The target was a DUF2808 domain-containing protein from unclassified Spirulinaceae.

Target sequence: MNRLPRLTILPTLAALSLAIAPTQAVQFPDGRTAFSGASPRLDNTTATVKTVGARNVRYYFTLTLPVGAEEPLQQLMIEQRRGEQTVEFELAATTAFRGDRGARGQELALARVEGDRRTVTVEFATPIPPGTTFTVGLRPRQNPRWGGTYLFGVTVFPAGAQPQGLFLGSGRLQFYERDRDFFFR

Starting binder sequence: QDVLDELLALGESDEARSLAEMYRKYRGDVRELIRQGKAGSAEFKYYLRLFQETVEKIRARIAQ

Here is the predicted structure of the unmutated complex.
């Protein structure tokens, strides 16, 4: 028990990084709900077609809420963070299912899909329980016309009051022109 | 910062990129809370834990 009344030493993240912090859930005093226990993760991001300008394409984002997570997952936000062109999505075509493309399981009902210029937010009708790998499929109106790297940041929100988002990093999609695809295989 | 440099020196992968993004974001969140005088708050402890977990994941990747 280190109850010291003297000056609080908060000089460096390096000192804090060297300490092996106990694995404890942190509860917000204002009643916010945050993910605790084992953390969710972004497993994979892929597109069915990687040619610029292609139509009838799906972008799949596969996530895992691991066994040992303490809160179910209610909502997912996908934000385009990089790319030469903003990709527009057909929100009504959004789907979700357990598993991944190679082992599709039960379809997951969506309560709401909303979006603005760079963001799509997906709310599940029933929160995703711990121990679940699942996939959200977005349908762009068309692949971007300009090739290159496109980054889509993924943030997830637990079920509960005033949910606190957890950023999981970005999924990367690479798009190629047909002639350039030949040279960059 | 040494751990981030070592991670990026392993080459690009989706995992390494995501870990680097998380590292930078949580470091910034922690620094901002310190600037606001909120060191010791529940919010500070939460983001500090996320930062430390991210560092541990990076270290595990480097050790492979």
């Amino acid at each position: 028990m280190n109850r010291l009344p003297r000056l609080t030493i908060l000089p460096t993240l390096a000192a804090l990084s060297l300490a092996i912090a106990p694995t404890q859930a942190v509860q917000f005093p204002d009643g916010r709900t945050a993910f605790s226990g084992a953390s969710p993760r972004l497993d994979n991001t892929t597109a069915t077609v990687k040619t610029v300008g292609a139509r009838n394409v799906r972008y799949y984002f596969t996530l895992t809420l691991p066994v040992g997570a303490e809160e179910p997952l209610q909502q997912l936000m996908i934000e385009q963070r990089r790319g030469e062109q903003t990709v527009e999505f057909e929100l009504a075509a959004t789907t979700a299912f357990r598993g991944d493309r190679g082992a599709r399981g039960q379809e997951l009902a969506l309560a709401r899909v909303e979006g603005d210029r760079r963001t799509v937010t997906v709310e599940f009708a029933t929160p995703i329980p711990p121990g679940t790998t699942f996939t959200v499929g977005l349908r762009p109106r068309q692949n971007p016309r300009w090739g290159g790297t496109y980054l889509f940041g993924v943030t997830v929100f637990p079920a509960g009051a005033q949910p606190q988002g957890l950023f999981l990093g970005s999924g990367r999609l690479q798009f190629y022109e047909r002639d350039r695809d030949f040279f960059f295989r | 910062q040494d751990v981030l440099d070592e991670l990026l020196a392993l080459g690009e992968s989706d995992e390494a990129r995501s870990l680097a993004e998380m590292y930078r974001k949580y470091r910034g969140d922690v620094r901002e809370l310190i600037r606001q005088g909120k060191a010791g708050s529940a919010e500070f402890k939460y983001y500090l834990r996320l930062f430390q977990e991210t560092v541990e994941k990076i270290r595990a990747r480097i050790a492979q």

All structures and effects on binding described here were computed, and none was measured by experiment.

With M22F and Q52N, the binder was predicted to bind the target far less tightly. In the template, initially the starting design, binder M22 packed against target L168 and binder Q52 hydrogen-bonded to the backbone of target L16. The variant had no reliable pose. A rigid ring may have fitted poorly where methionine could flex, but the swaps were not separated.

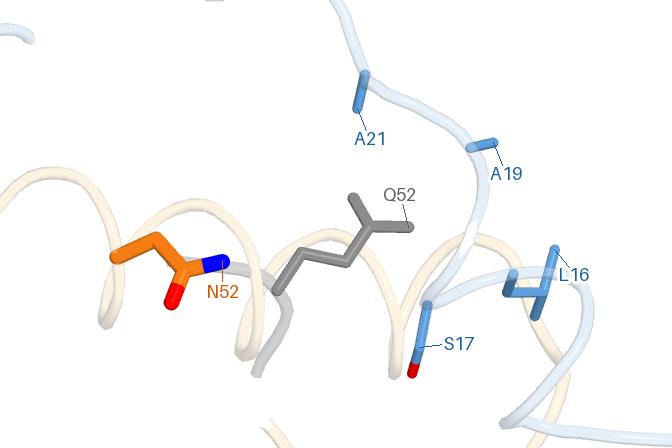
Q52N overlaid on the template's pose near target L16 and S17, with the old side chain gray, the new one orange and target residues blue. In every panel, a dashed line is a polar contact in that particular model; the discussion ignores those that don't recur across predictions.

My guess from the modelling was that D14S, Y46I and R49Q together greatly weakened binding. Binder D14 and R49 had only grazed the target, whereas Y46, on the third helix, lay against target V26, F28, A34 and Q164. No dependable pose emerged. Losing that broad aromatic face seemed the likeliest cause.

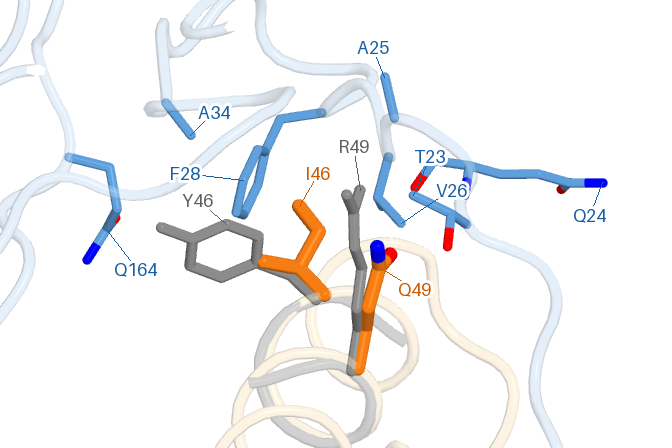
Y46I and R49Q overlaid on the template's pose near target Q24, V26, F28, A34 and Q164.

Bearing Q52L, the binder was predicted to bind with about unchanged strength. Leucine could not keep the hydrogen bond to target L16 and found no lasting contact, and the pose shifted. That bond was apparently dispensable, and the template was kept.

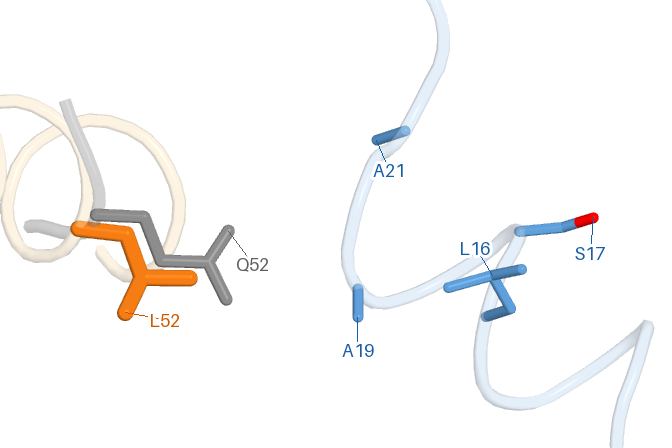
Q52L beside target L16, S17, A19 and A21.

Compared with the template, the binder carrying E21R showed a large loss of predicted affinity. Binder E21, on the second helix, had formed a salt bridge with target R81, packed against target F167, and hydrogen-bonded to the backbone and side chain of target S170. The variant could not be placed with confidence. Arginine probably brought like charge to R81 while removing a hydrogen-bond acceptor.

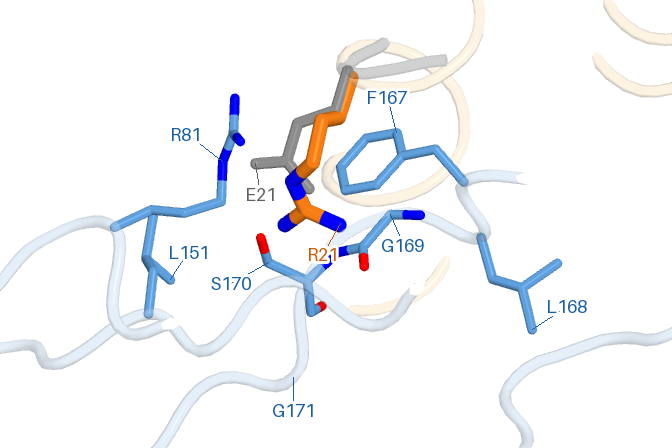
E21R overlaid on the template's pose near target R81, F167 and S170.

Basically, S18D, R27S and Q52R pushed predicted binding downward. Binder S18 had hydrogen-bonded to the backbone of target S170 and binder Q52 to that of target L16, while binder R27 had no regular partner. The variant's pose was uncertain. A charge pressed against the target's strand at binder position 18 might have been costly, though no swap could be singled out.

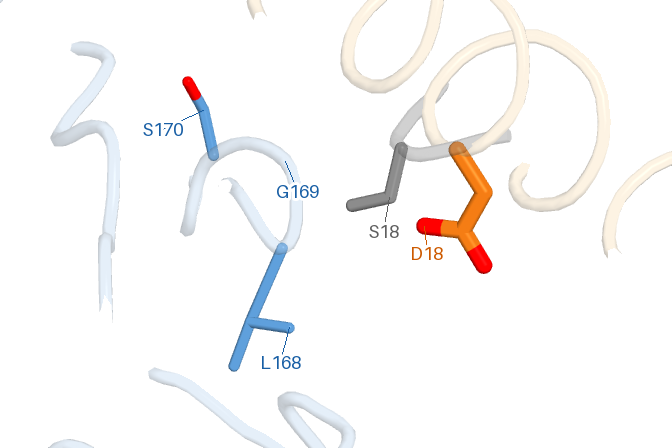
S18D overlaid on the template's pose near target L168, G169 and S170.

With E21K, the binder appeared in the model to bind far less tightly. No convincing pose remained. Like arginine, lysine was positive and could replace neither the salt bridge to target R81 nor the glutamate's acceptor oxygens at target S170.

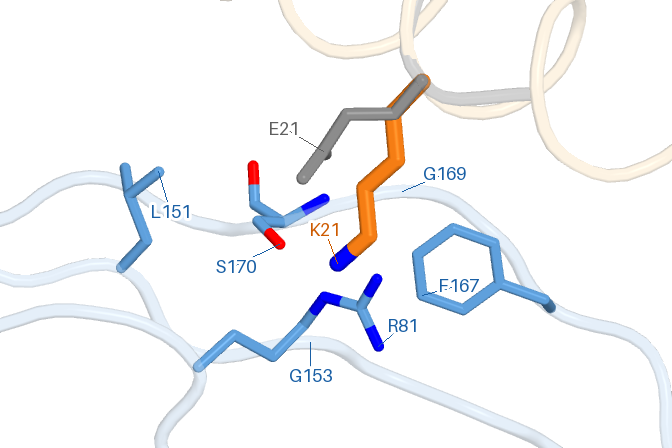
E21K overlaid on the template's pose near target R81, F167 and S170.

My reading of the prediction was that R17F, A42V and L50I greatly strengthened binding. Binder R17 had packed against target L151 but sat close to the like charge of target R172, and F17 kept the L151 contact without that repulsion. Binder A42 had only brushed a target loop, where the larger V42 now rested on F28 and P29. Binder I50 met target L166 as leucine had.

Elsewhere, binder D14 gained a salt bridge to target R172, and binder R49 a hydrogen bond to the backbone of target F35. Charge relief and fuller packing could both have helped. This variant became the template.

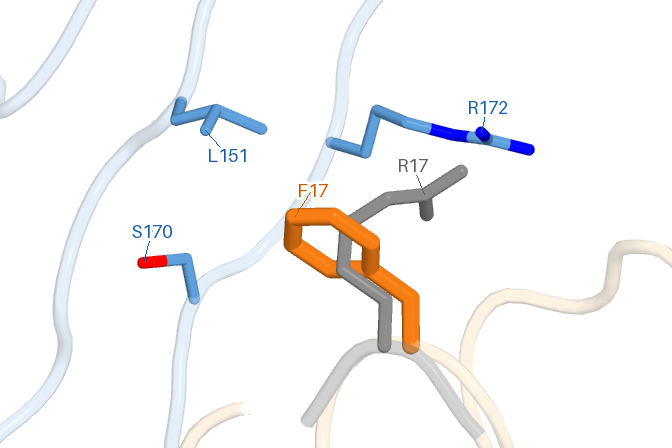
R17F beside target L151, S170 and R172.

Bearing E12D, the binder was predicted to bind more strongly. Binder E12, in the loop before the second helix, had hardly reached target R172, but D12 formed a salt bridge with it. The charge was the same, so the shorter side chain presumably positioned its carboxylate better. The swap was carried forward.

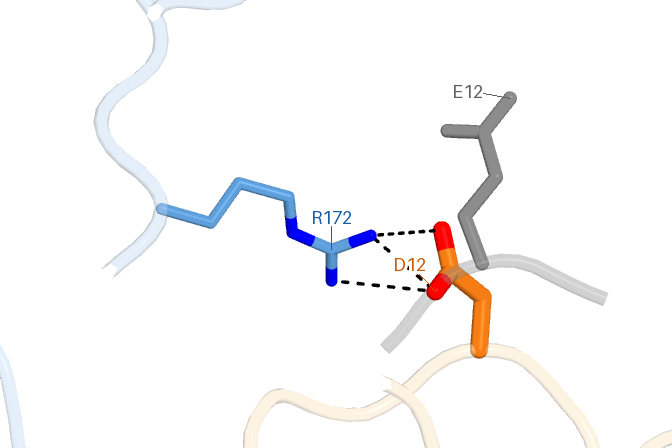
E12D beside target R172.

Relative to the template, the binder carrying Q52N showed essentially no change in predicted affinity. Binder Q52 had no persistent target contact in this template, and neither did N52. The swap was not kept. Its neutrality suggested that M22F had caused the first variant's loss, although the template had since changed.

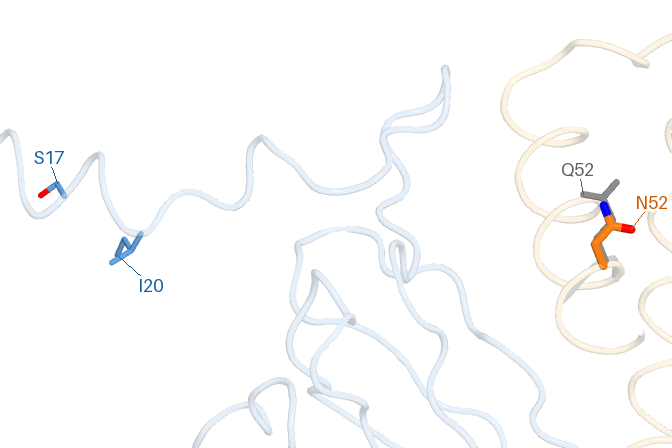
Q52N beside target S17 and I20.

Basically, F17Y, Y46F and E53P pushed predicted binding sharply downward. Binder F17 had rested on target L151, binder Y46 on target F28 and A34, and binder E53 had hydrogen-bonded to target S39. No trustworthy pose was found. Proline lacks a backbone amide hydrogen and may have disrupted the third helix, but adding or removing a hydroxyl on the rings could also have mattered.

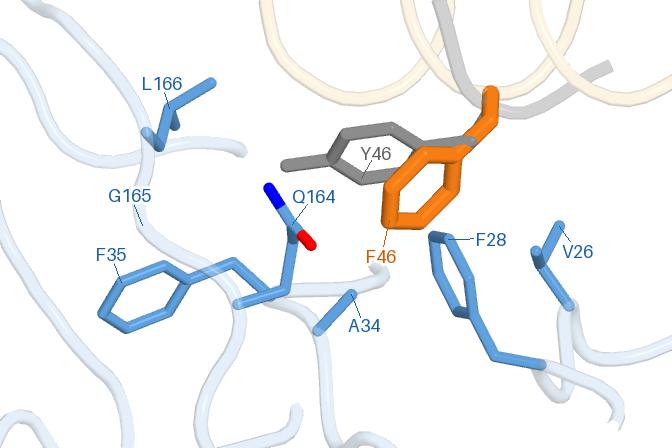
Y46F overlaid on the template's pose near target V26, F28, A34 and Q164.

With S18L and I50V, the binder was expected to bind more tightly. Binder position 18 traded its hydrogen bond to the backbone of target S170 for packing against target L42 and G169. Glycine has no side chain, which probably left room for leucine to lie across the strands. Binder V50 still touched target L166. The new packing was the more visible explanation, though it was not tested alone, and both swaps entered the template.

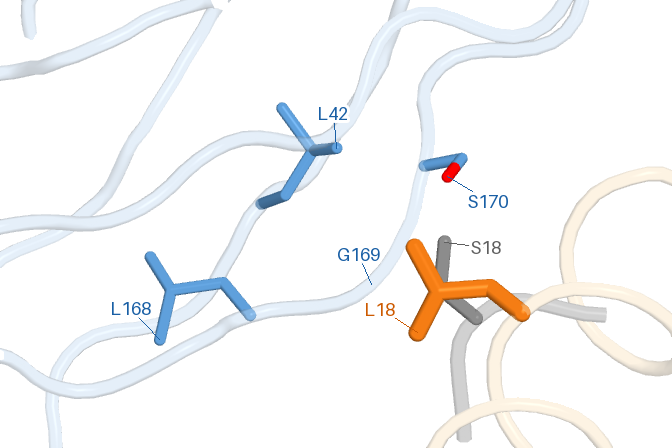
S18L beside target L42, L168, G169 and S170.

My guess from the models was that L18D with Q52L greatly weakened binding. Binder D18 still touched target G169 and restored the hydrogen bond to the S170 backbone, but lost target L42. Binder Q52 had by now settled against target S17, hydrogen-bonding to its backbone, and L52 kept none of this. Since Q52L had been neutral on an earlier template, I suspected mainly the exchange of nonpolar packing for a partly buried charge.

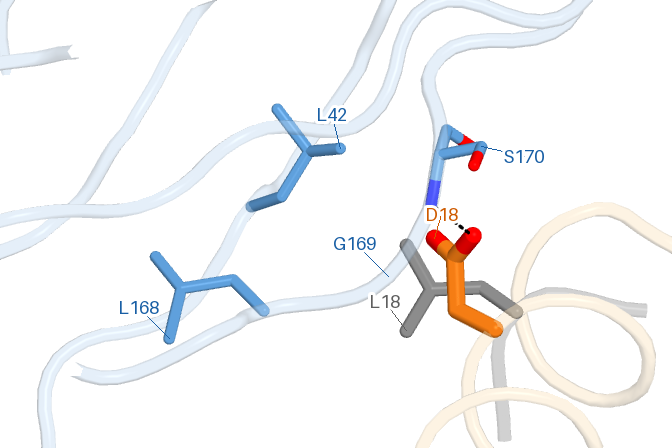
L18D beside target L42, L168, G169 and S170.

Bearing F17R, L18S and M22R, the binder was predicted to bind far less strongly. Binder F17 had packed against target L151 and R172, binder L18 against target L42 and G169, and binder M22 against target L168. The variant had no well-defined pose. Together the swaps stripped nonpolar surface from the second helix and probably revived the repulsion with R172.

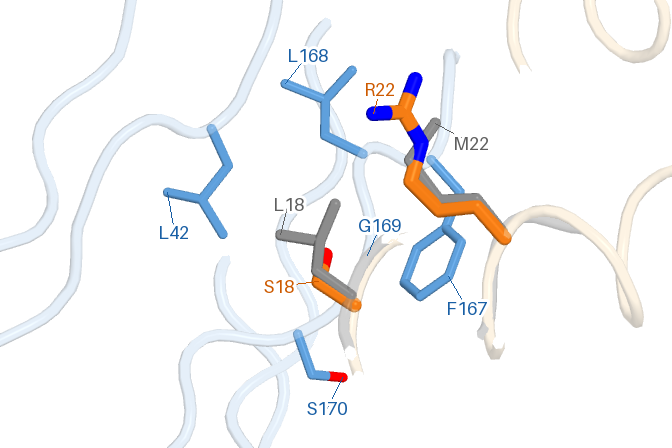
M22R and L18S overlaid on the template's pose near target L42, L168 and G169.

Against the template, the binder carrying F17E, Q52E and I58M showed a large loss of computed affinity. Binder E17 formed a salt bridge with target R172 but gave up the ring's packing on it and on target L151. Binder E52 lost the contact with target S17, and binder position 58 had no stable contact before or after. With binder D12 and D14 already serving R172, another acid may have been worth less than the lost packing.

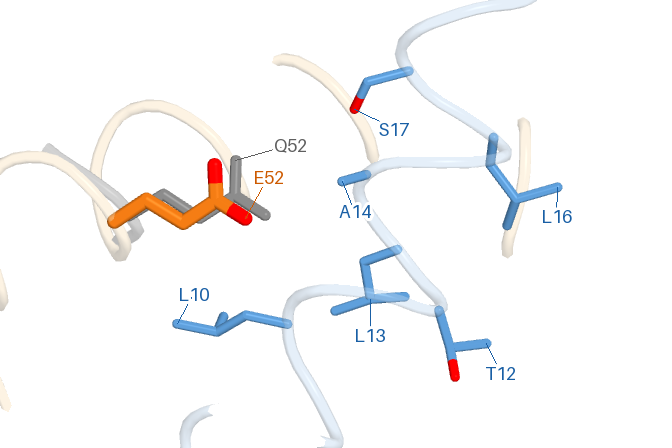
Q52E beside target L13, L16 and S17.

Basically, M22Q, L48R and Q52R pushed modelled binding downward. Binder Q22 still lay on target L168, but offered a polar amide to a nonpolar side chain. Binder R48 lost the leucine's light touch on target L16, and binder R52 lost the hold on target S17. Binder Y26 gained packing on target L166, apparently too little to compensate. The individual costs remained unresolved.

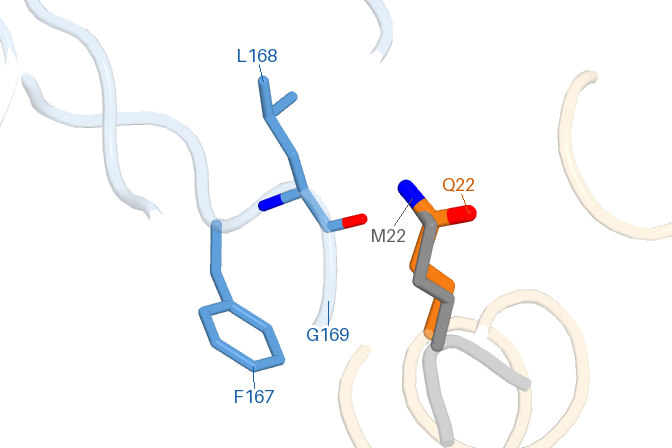
M22Q beside target F167, L168 and G169.

With D14E, the binder appeared in the prediction to bind less tightly. Binder D14 had formed a salt bridge with target R172, whereas E14 only skimmed target T45 and R172. As at binder position 12, the extra methylene seemed to put the carboxylate out of register.

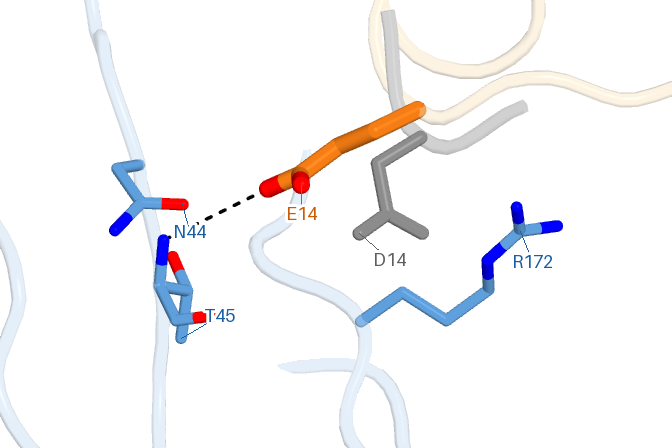
D14E beside target N44, T45 and R172.

My reading of the computation was that D12F, E43T and Q52E greatly weakened binding. Binder D12 had paired with target R172, binder E43 had leaned on target F28, and binder Q52 had held target S17. No credible pose resulted. Phenylalanine could not supply the salt bridge, a plausible cause, but the other swaps also altered contacting residues.

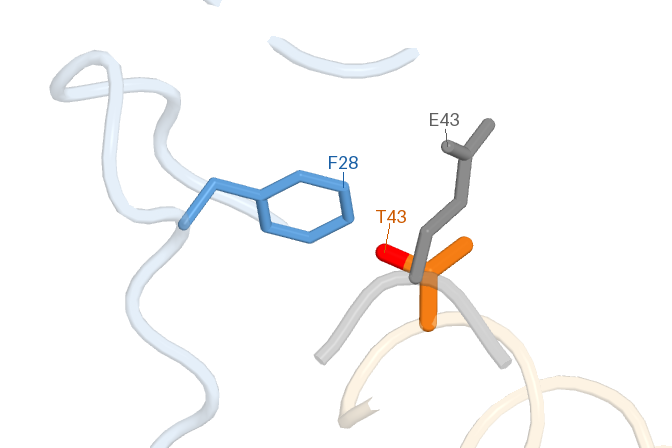
E43T overlaid on the template's pose near target F28.

Bearing E21A, the binder was predicted to bind far less strongly. The salt bridge to target R81, the hydrogen bonds to target S170 and the packing on target F167 and G169 all disappeared. The binder took a different pose, with A21 against target T155. Alanine added no positive charge, so the losses with arginine and lysine probably reflected the missing glutamate as well as any repulsion.

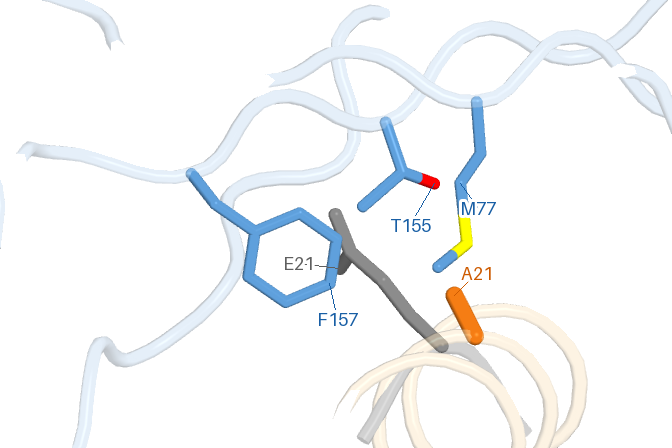
E21A with the old binder laid onto the new pose, near target M77, T155 and F157.

The best design overall carried E12D, R17F, S18L, A42V and valine in place of L50. It was predicted to bind far better than the starting design, and its interface was modelled with confidence.

Final binder sequence: QDVLDELLALGDSDEAFLLAEMYRKYRGDVRELIRQGKAGSVEFKYYLRVFQETVEKIRARIAQ

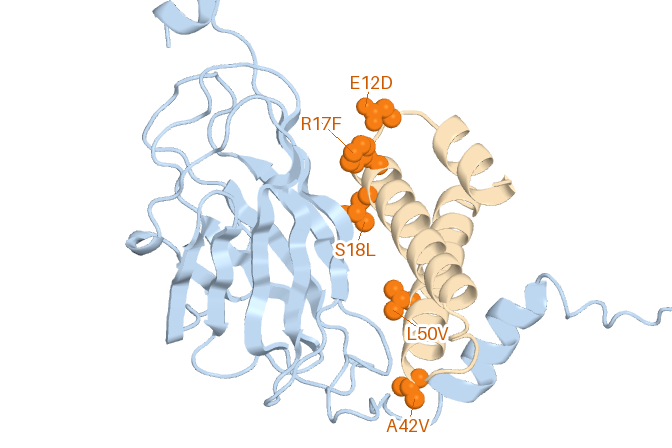
The whole final complex, with the target pale blue, the binder pale orange and the side chains that differ from the start as orange spheres.

The predictions favored a binder that met the target's strand arginines with well-placed acids. Binder E21, engaging target R81 and S170, had the clearest support, as arginine, lysine and alanine each caused a large predicted loss. At binder positions 12 and 14, facing target R172, aspartate did better than glutamate. Around these acids the predictions favored nonpolar side chains: binder F17 on target L151, binder L18 on target L42 and G169, and binder M22 on target L168.

On the third helix, the favored design set binder V42 and the aromatic Y46 against the target loop around F28, and binder V50 against target L166, with binder R49 and E53 hydrogen-bonding to the target loop from F35 to S39. Evidence for these and for the nonpolar positions came from combined swaps and was less certain. Binder position 52 tolerated leucine and asparagine on earlier templates. The predictions argued for avoiding any replacement of binder E21 and, more tentatively, positive charge near target R172, charged or polar side chains at binder positions 17, 18 and 22, a bulky ring at 22, and proline within the third helix.